Interviewer: The target is nickel-responsive regulator 1 from unclassified Candidatus Altiarchaeales, possibly a single domain of it: MAIVSISLKDNLLREVDKLSADVGYSARSEVVRAGLRMLLEEHDARSKLAGQVDALLLLVHDEKSFEHISRIRGKYQSIVKTQLHSHLGNDKCLEVLLLYGDAVDIKGMAADYQSNKKIHNTKLVIL

The starting minibinder has 93 residues: GLRERDFRRLFREQSPQFRRLSRDDQRRVVREAYRYARLGFGDDPFVRPVSAQLISRRGDKVRVAVGYRREDGRRVQQFIYPLLIDLEELRRR

Predicted structure:
Amino acid sequence: MAIVSISLKDNLLREVDKLSADVGYSARSEVVRAGLRMLLEEHDARSKLAGQVDALLLLVHDEKSFEHISRIRGKYQSIVKTQLHSHLGNDKCLEVLLLYGDAVDIKGMAADYQSNKKIHNTKLVIL
Amino acid sequence: GLRERDFRRLFREQSPQFRRLSRDDQRRVVREAYRYARLGFGDDPFVRPVSAQLISRRGDKVRVAVGYRREDGRRVQQFIYPLLIDLEELRRR
């Protein structure tokens, strides 16, 4: 067993402590272990994607970024089956994209959005 | 592809609430829906609108929903773009 020390900004630490209380984790270390496990599991799942895949891609972005978001979608037009665009209020939009295609393209699309500073949230769900 | 006259036709045919708008406001809604679709699809030759309705209105805030179908000979794809339009803002332009 290894012991590791991590420095956290005060506001992040407060959020971790709040999460621990709200969700019933017994200690800070349990919250950190759960978060790390989730990240590792997500990475492993993406690494194992192969062949033709069905996926759901969720995005939250600023309203003014819609054209830019749409240009990225256009790069991957062949894997997009359905798109629902919706306004969330507070100058934000939601995109719900149902995808079907080669895993390489699905991972590429998700990565292009995830690396974009104008995207607030990206969630890829393998179906 | 996208043509503004197709949006006007669909709104007039499918949306009683749209037909109750003044003629100037009808033109504003059509133009804004078309402009927004251009942001979403650019010059894509395979996409066209297939439905257009004014869903609700509260004062000068109008909610519309436009549905699109894209067919390139191999795939059929569908898009739904609800839009909130502020008529007061558009009248000032």
């Amino acid at each position: 067993m290894a012991i590791v020390s991590i420095s956290l900004k005060d506001n992040l630490l407060r959020e971790v402590d709040k999460l621990s209380a709200d969700v019933g984790y017994s200690a800070r270390s349990e919250v950190v272990r759960a978060g790390l496990r989730m990240l590792l599991e997500e990475h492993d799942a993406r690494s194992k994607l192969a062949g033709q895949v069905d996926a759901l891609l969720l995005l939250v972005h600023d309203e003014k970024s819609f054209e830019h978001i749409s240009r990225i979608r256009g790069k991957y037009q062949s894997i997009v089956k359905t798109q629902l665009h919706s306004h969330l209020g507070n100058d934000k939009c939601l995109e719900v994209l149902l995808l079907y295609g080669d895993a390489v393209d699905i991972k590429g699309m998700a990565a292009d959005y995830q690396s974009n500073k104008k995207i607030h949230n990206t969630k890829l769900v393998i179906l | 592809g996208l043509r503004e006259r197709d949006f006007r036709r669909l709104f007039r045919e499918q949306s009683p609430q749209f037909r109750r708008l003044s003629r100037d406001d009808q033109r504003r809604v059509v133009r804004e829906a078309y402009r927004y679709a251009r942001l979403g699809f650019g010059d894509d030759p395979f996409v066209r609108p297939v439905s257009a309705q004014l869903i609700s209105r509260r004062g000068d805030k109008v909610r519309v929903a436009v549905g699109y179908r894209r067919e390139d000979g191999r795939r059929v794809q569908q898009f739904i773009y609800p839009l909130l339009i502020d008529l007061e803002e558009l009248r000032r332009r």

How does it sit?

Designer: All structures and binding effects here come from computer prediction, not experiment. The binder's third strand pairs with a target strand, binder Gln78 and Ile80 making backbone hydrogen bonds to target Lys81, Gln83 and His85. Alongside, the binder's third helix rests Tyr36 and Leu39 on target Phe66, and Gly40 and Phe41 against target Arg73.

Interviewer: What does the binder edit Gln77Asn do?

Designer: It is expected to reduce affinity. Binder Gln77, on the third strand, hydrogen-bonds to target Gln77 and to the backbone of that residue and Val80. The mutant has no reliable placement; perhaps asparagine presents its amide at the wrong geometry.

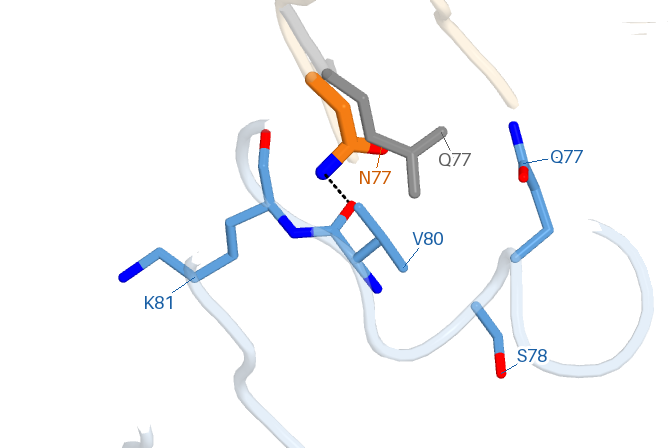
Gln77Asn near target Gln77 and Val80, with the old side chain gray, the new one orange and target residues blue. In every panel, a dashed line is a polar contact in that particular model; the text follows the consensus of the predictions, so the two can differ.

Interviewer: And Gln78Asn, next door?

Designer: This mutant is predicted to bind more weakly, and its docking is uncertain. Binder Gln78 pairs through its backbone, so asparagine's lower preference for strands may be responsible.

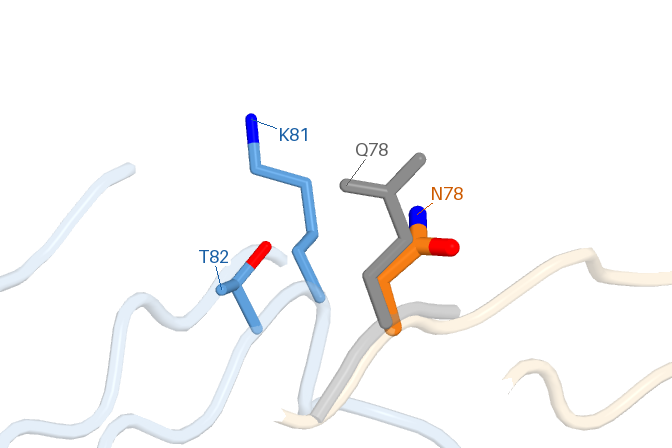
Gln78Asn beside target Lys81 and Thr82.

Interviewer: What about Phe41Trp, in the helix?

Designer: That is expected to hurt. Binder Phe41 lies against target Arg73, a natural partner for an aromatic ring. With tryptophan no dependable complex emerges, possibly because the larger ring fits poorly.

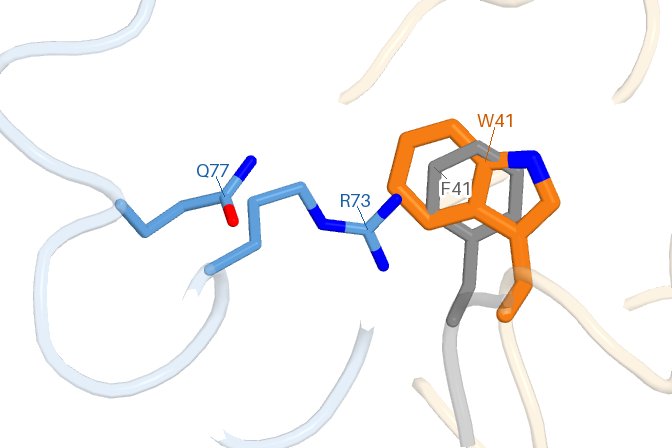
Phe41Trp near target Arg73 and Gln77.

Interviewer: Phe41Tyr + Gln77Phe?

Designer: Weaker binding is predicted, with no clear docking. One edit adds a hydroxyl by target Arg73, and the other removes the amide that bonds to target Gln77 and Val80. Either could be responsible.

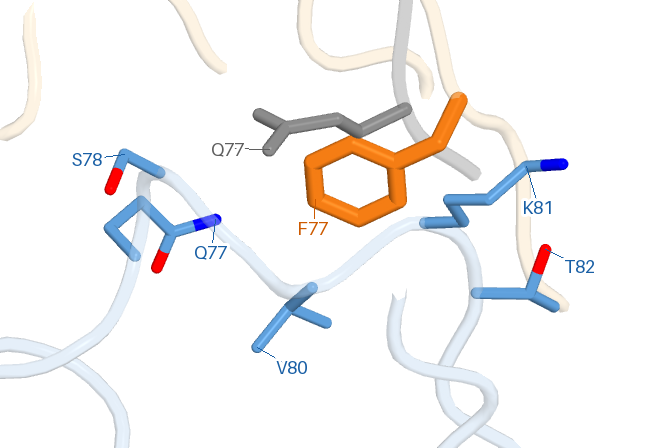
Gln77Phe laid onto the earlier design's pose, near target Gln77, Val80 and Lys81.

Interviewer: How does Leu83Lys fare?

Designer: Affinity is expected to stay about level. Binder Leu83, late in the third strand, only grazes target His87. Lysine forms a salt bridge with target Glu63, but exposed charge pairs often gain little over contact with water. The edit is not kept.

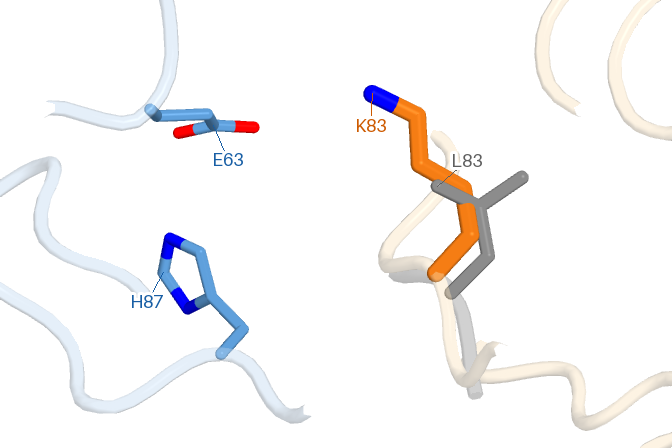
Leu83Lys with target Glu63 and His87.

Interviewer: Phe41Tyr + Phe79Thr?

Designer: The pair is expected to reduce affinity. Both original rings touch target Arg73, and Phe79, from the strand, also covers target Gln83. Threonine offers much less surface, but the mutant's placement is unresolved and neither edit is isolated.

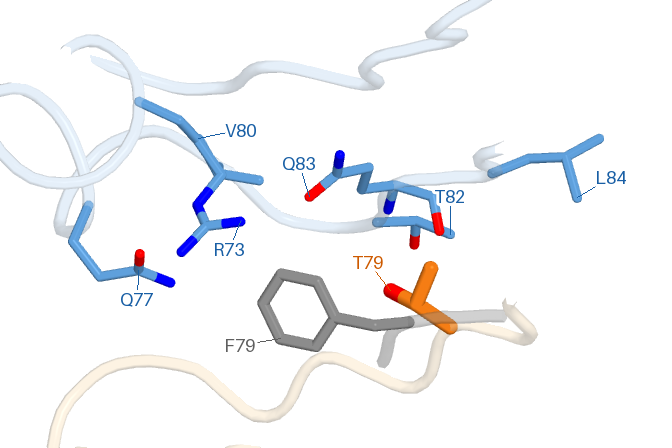
Phe79Thr laid onto the earlier design's pose, near target Arg73 and Gln83.

Interviewer: What happens with Gly40Asp + Phe41Ile?

Designer: They are expected to hurt, and leave the docking in doubt. Binder Gly40 hydrogen-bonds to target Arg73 through its backbone. Aspartate might complement that charge, yet it adds bulk at a close approach, while isoleucine removes the neighboring ring.

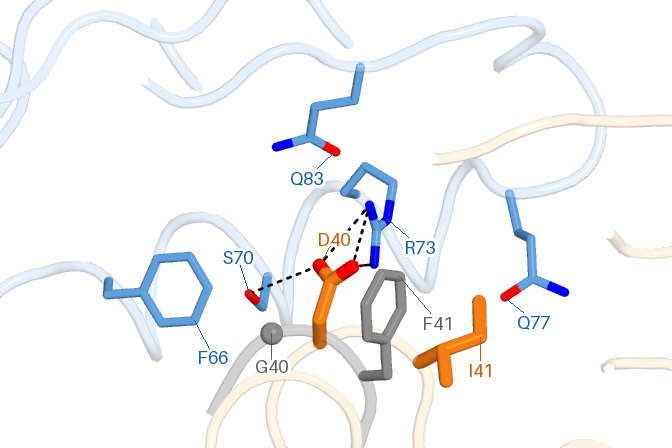
Gly40Asp + Phe41Ile near target Phe66, Ser70 and Arg73.

Interviewer: And Arg70Met?

Designer: The mutant is predicted to bind more weakly. Binder Arg70, on the second strand, leans on target Gln77. Methionine keeps a long chain but loses the charged tip, which may matter, though there is no trustworthy complex to inspect.

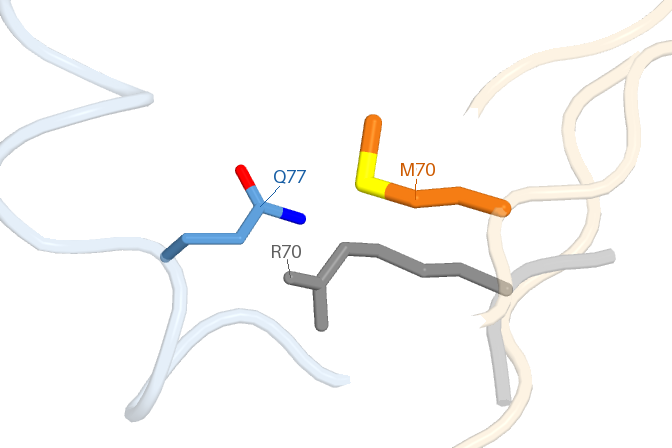
Arg70Met beside target Gln77.

Interviewer: What does Phe41Ile do alone?

Designer: It is expected to reduce affinity even without the aspartate, and again the binder finds no settled position. Together with the tryptophan result, this suggests that target Arg73 suits a flat ring of phenylalanine's size.

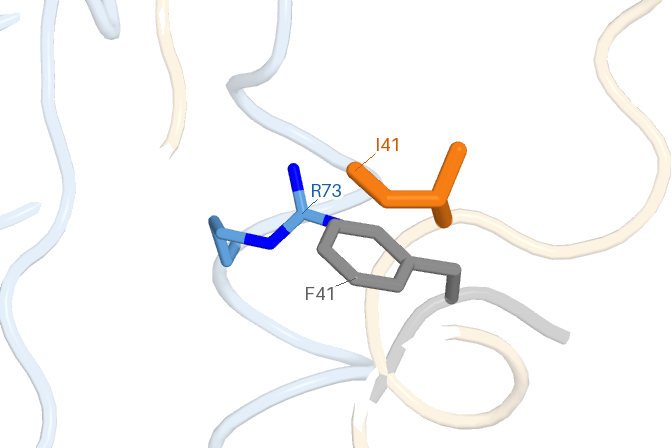
Phe41Ile beside target Arg73.

Interviewer: Gly67Thr?

Designer: That is expected to enhance affinity, and the mutant becomes the current lead. Neither residue steadily touches the target, so contacts don't explain it. Threonine favors strands far more than glycine does and may firm up the binder's second strand.

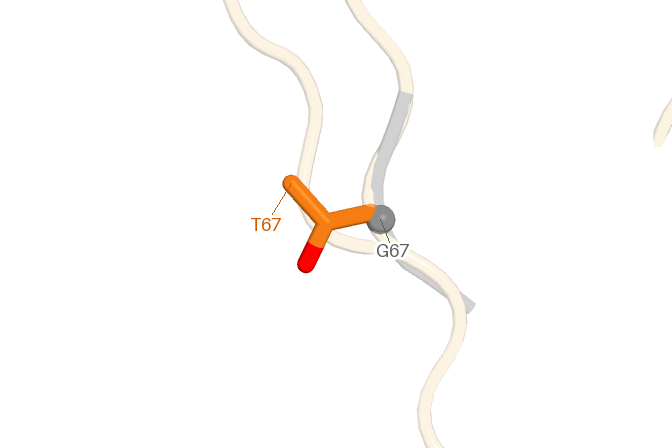
Gly67Thr, with no target residue close enough to draw.

Interviewer: Then Ala33Val + Gln53Arg, on top of that?

Designer: This mutant is predicted to bind more tightly, so both edits join Thr67 in the current lead. Binder position 33 is in the third helix and 53 in the first strand, and neither has lasting target contact before or after. The effect is presumably indirect, and I can't credit either edit alone.

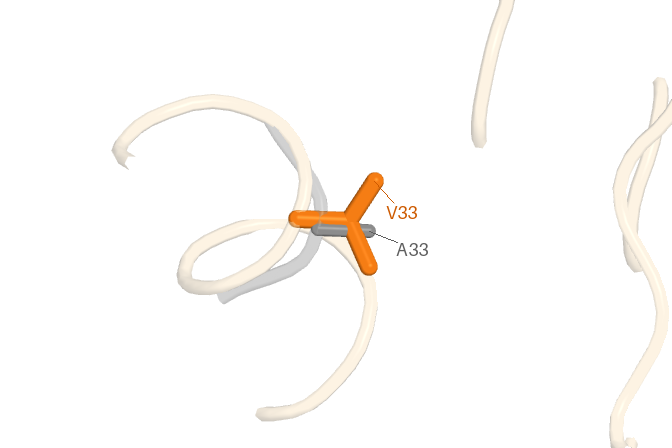
Ala33Val, with no target residue close enough to draw.

Interviewer: What about Tyr36Asp + Phe79Leu?

Designer: They are expected to hurt badly, with no credible docking left. Binder Tyr36 lies on target Phe66 and His85 and hydrogen-bonds to the histidine, while Phe79 covers target Arg73 and Gln83. Losing both rings probably strips away too much packing.

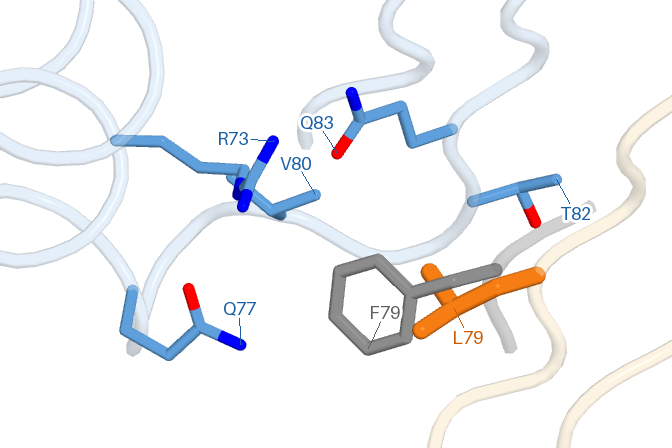
Phe79Leu near target Arg73 and Gln83.

Interviewer: And Pro82Ser?

Designer: It is predicted to bind much more tightly and is carried into the current lead. Binder Pro82 rests on target Leu84 and His85, but proline has no backbone NH to donate. Serine extends the strand pairing, with backbone hydrogen bonds to target His85 and His87, and touches target Ser86.

Binder Tyr36 now also packs against and hydrogen-bonds to target His87, and binder Arg63 bonds to that residue's backbone. Binder Tyr81 gives up its hydrogen bond to target Arg73 and its contacts with Gln83, but the longer pairing appears to outweigh that.

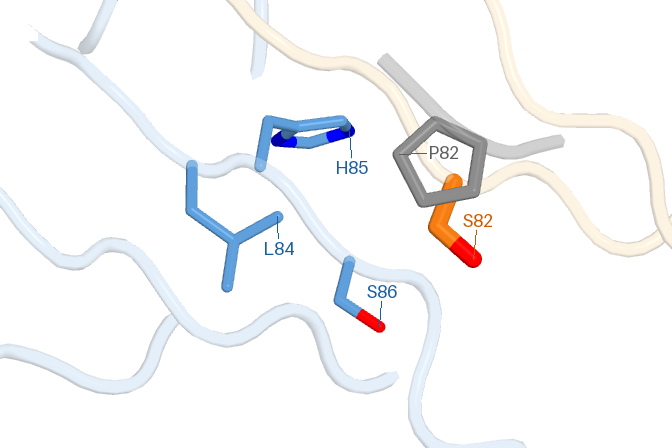
Pro82Ser alongside target Leu84, His85 and Ser86.

Interviewer: How about Arg70Tyr + Ser82Asp?

Designer: Affinity is expected to fall relative to the current lead. Tyrosine still touches target Gln77, and aspartate keeps the backbone pairing while adding a hydrogen bond to target Ser86. Binder Gln77 and Phe79 also gain packing on target Val80. However, binder Tyr36 loses its hold on target His85, which may cost more than these additions return.

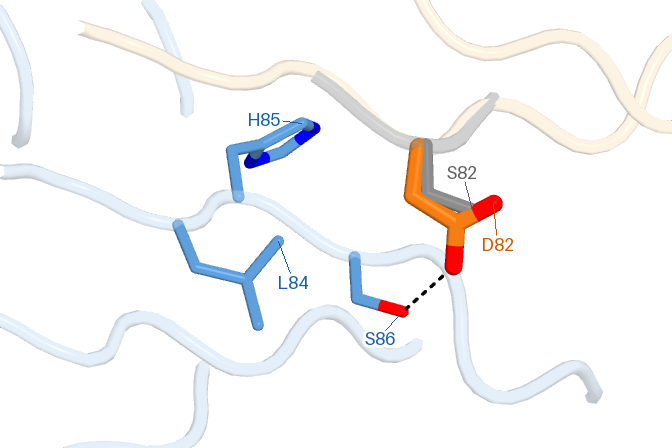
Ser82Asp alongside target Leu84, His85 and Ser86.

Interviewer: Phe41Trp + Phe79Val?

Designer: This mutant is predicted to bind more weakly. Tryptophan does lie on target Arg73 here, but valine reaches only target Gln83, leaving the arginine less covered. Binder Tyr36 again parts from target His85, so the disturbance seems to spread beyond the edited sites.

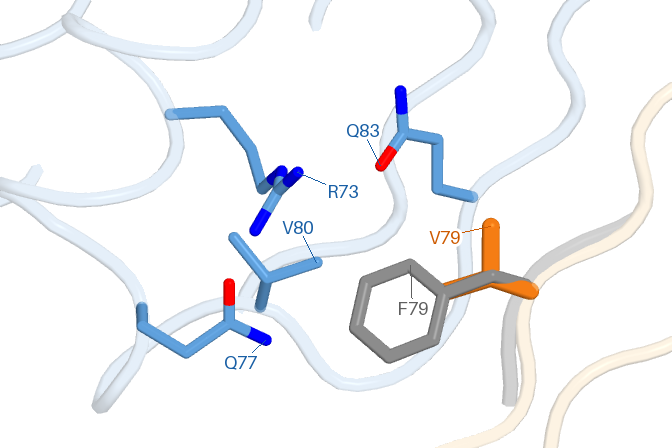
Phe79Val near target Arg73 and Gln83.

Interviewer: What does Gln77Leu do?

Designer: It is expected to hurt. Leucine settles against target Lys81 but cannot make the hydrogen bonds to target Gln77 and Val80. Nonpolar contact seems a poor substitute here.

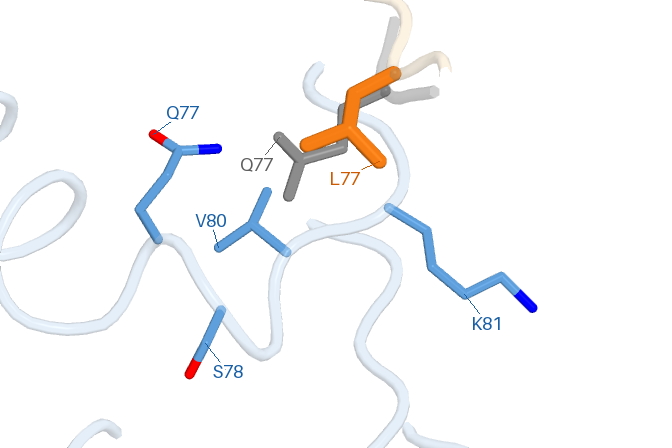
Gln77Leu near target Gln77, Val80 and Lys81.

Interviewer: Arg63Ile + Tyr81Asp?

Designer: A large drop in affinity is predicted. Isoleucine, on the second strand, loses arginine's bond to the backbone of target His87. Binder Tyr81 packs against target Phe66 and His85, whereas aspartate only brushes the histidine. Binder Tyr36 picks up a hydrogen bond to target Glu63 but loses His85 and its bond to His87. The aromatic cluster seems to unravel, though each edit's share is unclear.

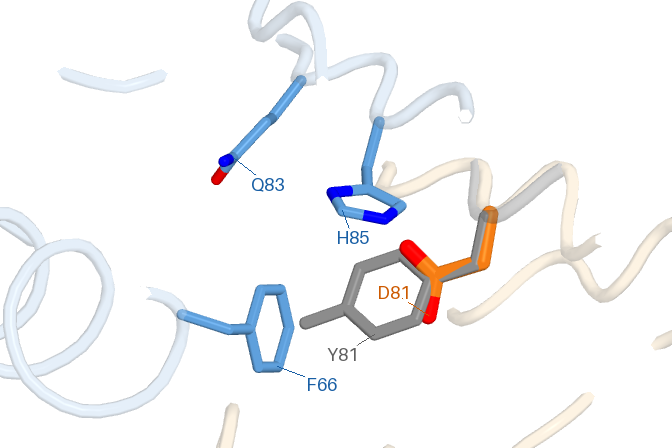
Tyr81Asp near target Phe66, Gln83 and His85.

Interviewer: And Leu39His + Gln77Ser?

Designer: Predicted binding is essentially unchanged, so the current lead stays. Histidine remains on target Phe66 and replaces leucine's packing on target Glu67 with a hydrogen bond. Serine loses the bonds to the target backbone but still hydrogen-bonds to target Gln77 and touches Lys81. Since serine is shorter than asparagine, length alone may not explain position 77, although the histidine could be masking a cost.

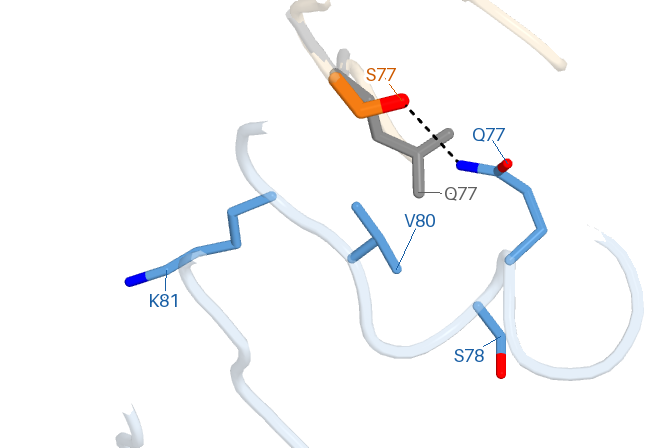
Gln77Ser near target Gln77, Val80 and Lys81.

Interviewer: Which design comes out best overall?

Designer: The one carrying Ala33Val + Gln53Arg + Gly67Thr + Pro82Ser. It is predicted to bind much more tightly than the start, with a confidently modelled interface.

Its sequence is: GLRERDFRRLFREQSPQFRRLSRDDQRRVVREVYRYARLGFGDDPFVRPVSARLISRRGDKVRVAVTYRREDGRRVQQFIYSLLIDLEELRRR

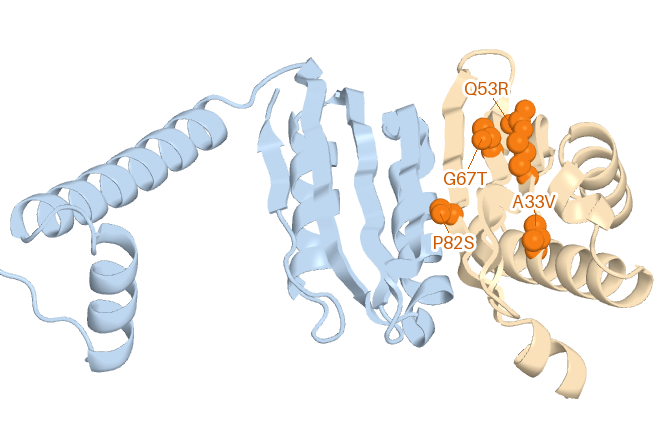
The final complex, with the target pale blue, the binder pale orange and side chains that differ from the start as orange spheres.

Interviewer: So what does this target want from a binder?

Designer: The predictions favor an unbroken strand pairing along target Lys81 to His87, carried by binder Gln78, Ile80 and Ser82, with a free backbone NH at position 82. They favor aromatic side chains beside it: binder Tyr36 and Tyr81 against target Phe66 and His85, and Phe41 and Phe79 against target Arg73, with Gly40 close by.

Polar binder residues suit the edges, namely Gln77 and Arg70 at target Gln77, and Arg63 at target His87. Binder positions 39 and 83 appear more tolerant. Away from the interface, the predictions favor Thr67 and the Val33 and Arg53 pair.

They disfavor proline at binder position 82, asparagine at 77 or 78, a nonpolar residue at 77, a bulkier or branched replacement at 41, and combinations that trade the interface rings for small or acidic residues. An extra salt bridge or hydrogen bond is not in itself expected to help, particularly when binder Tyr36 loses target His85 in the exchange.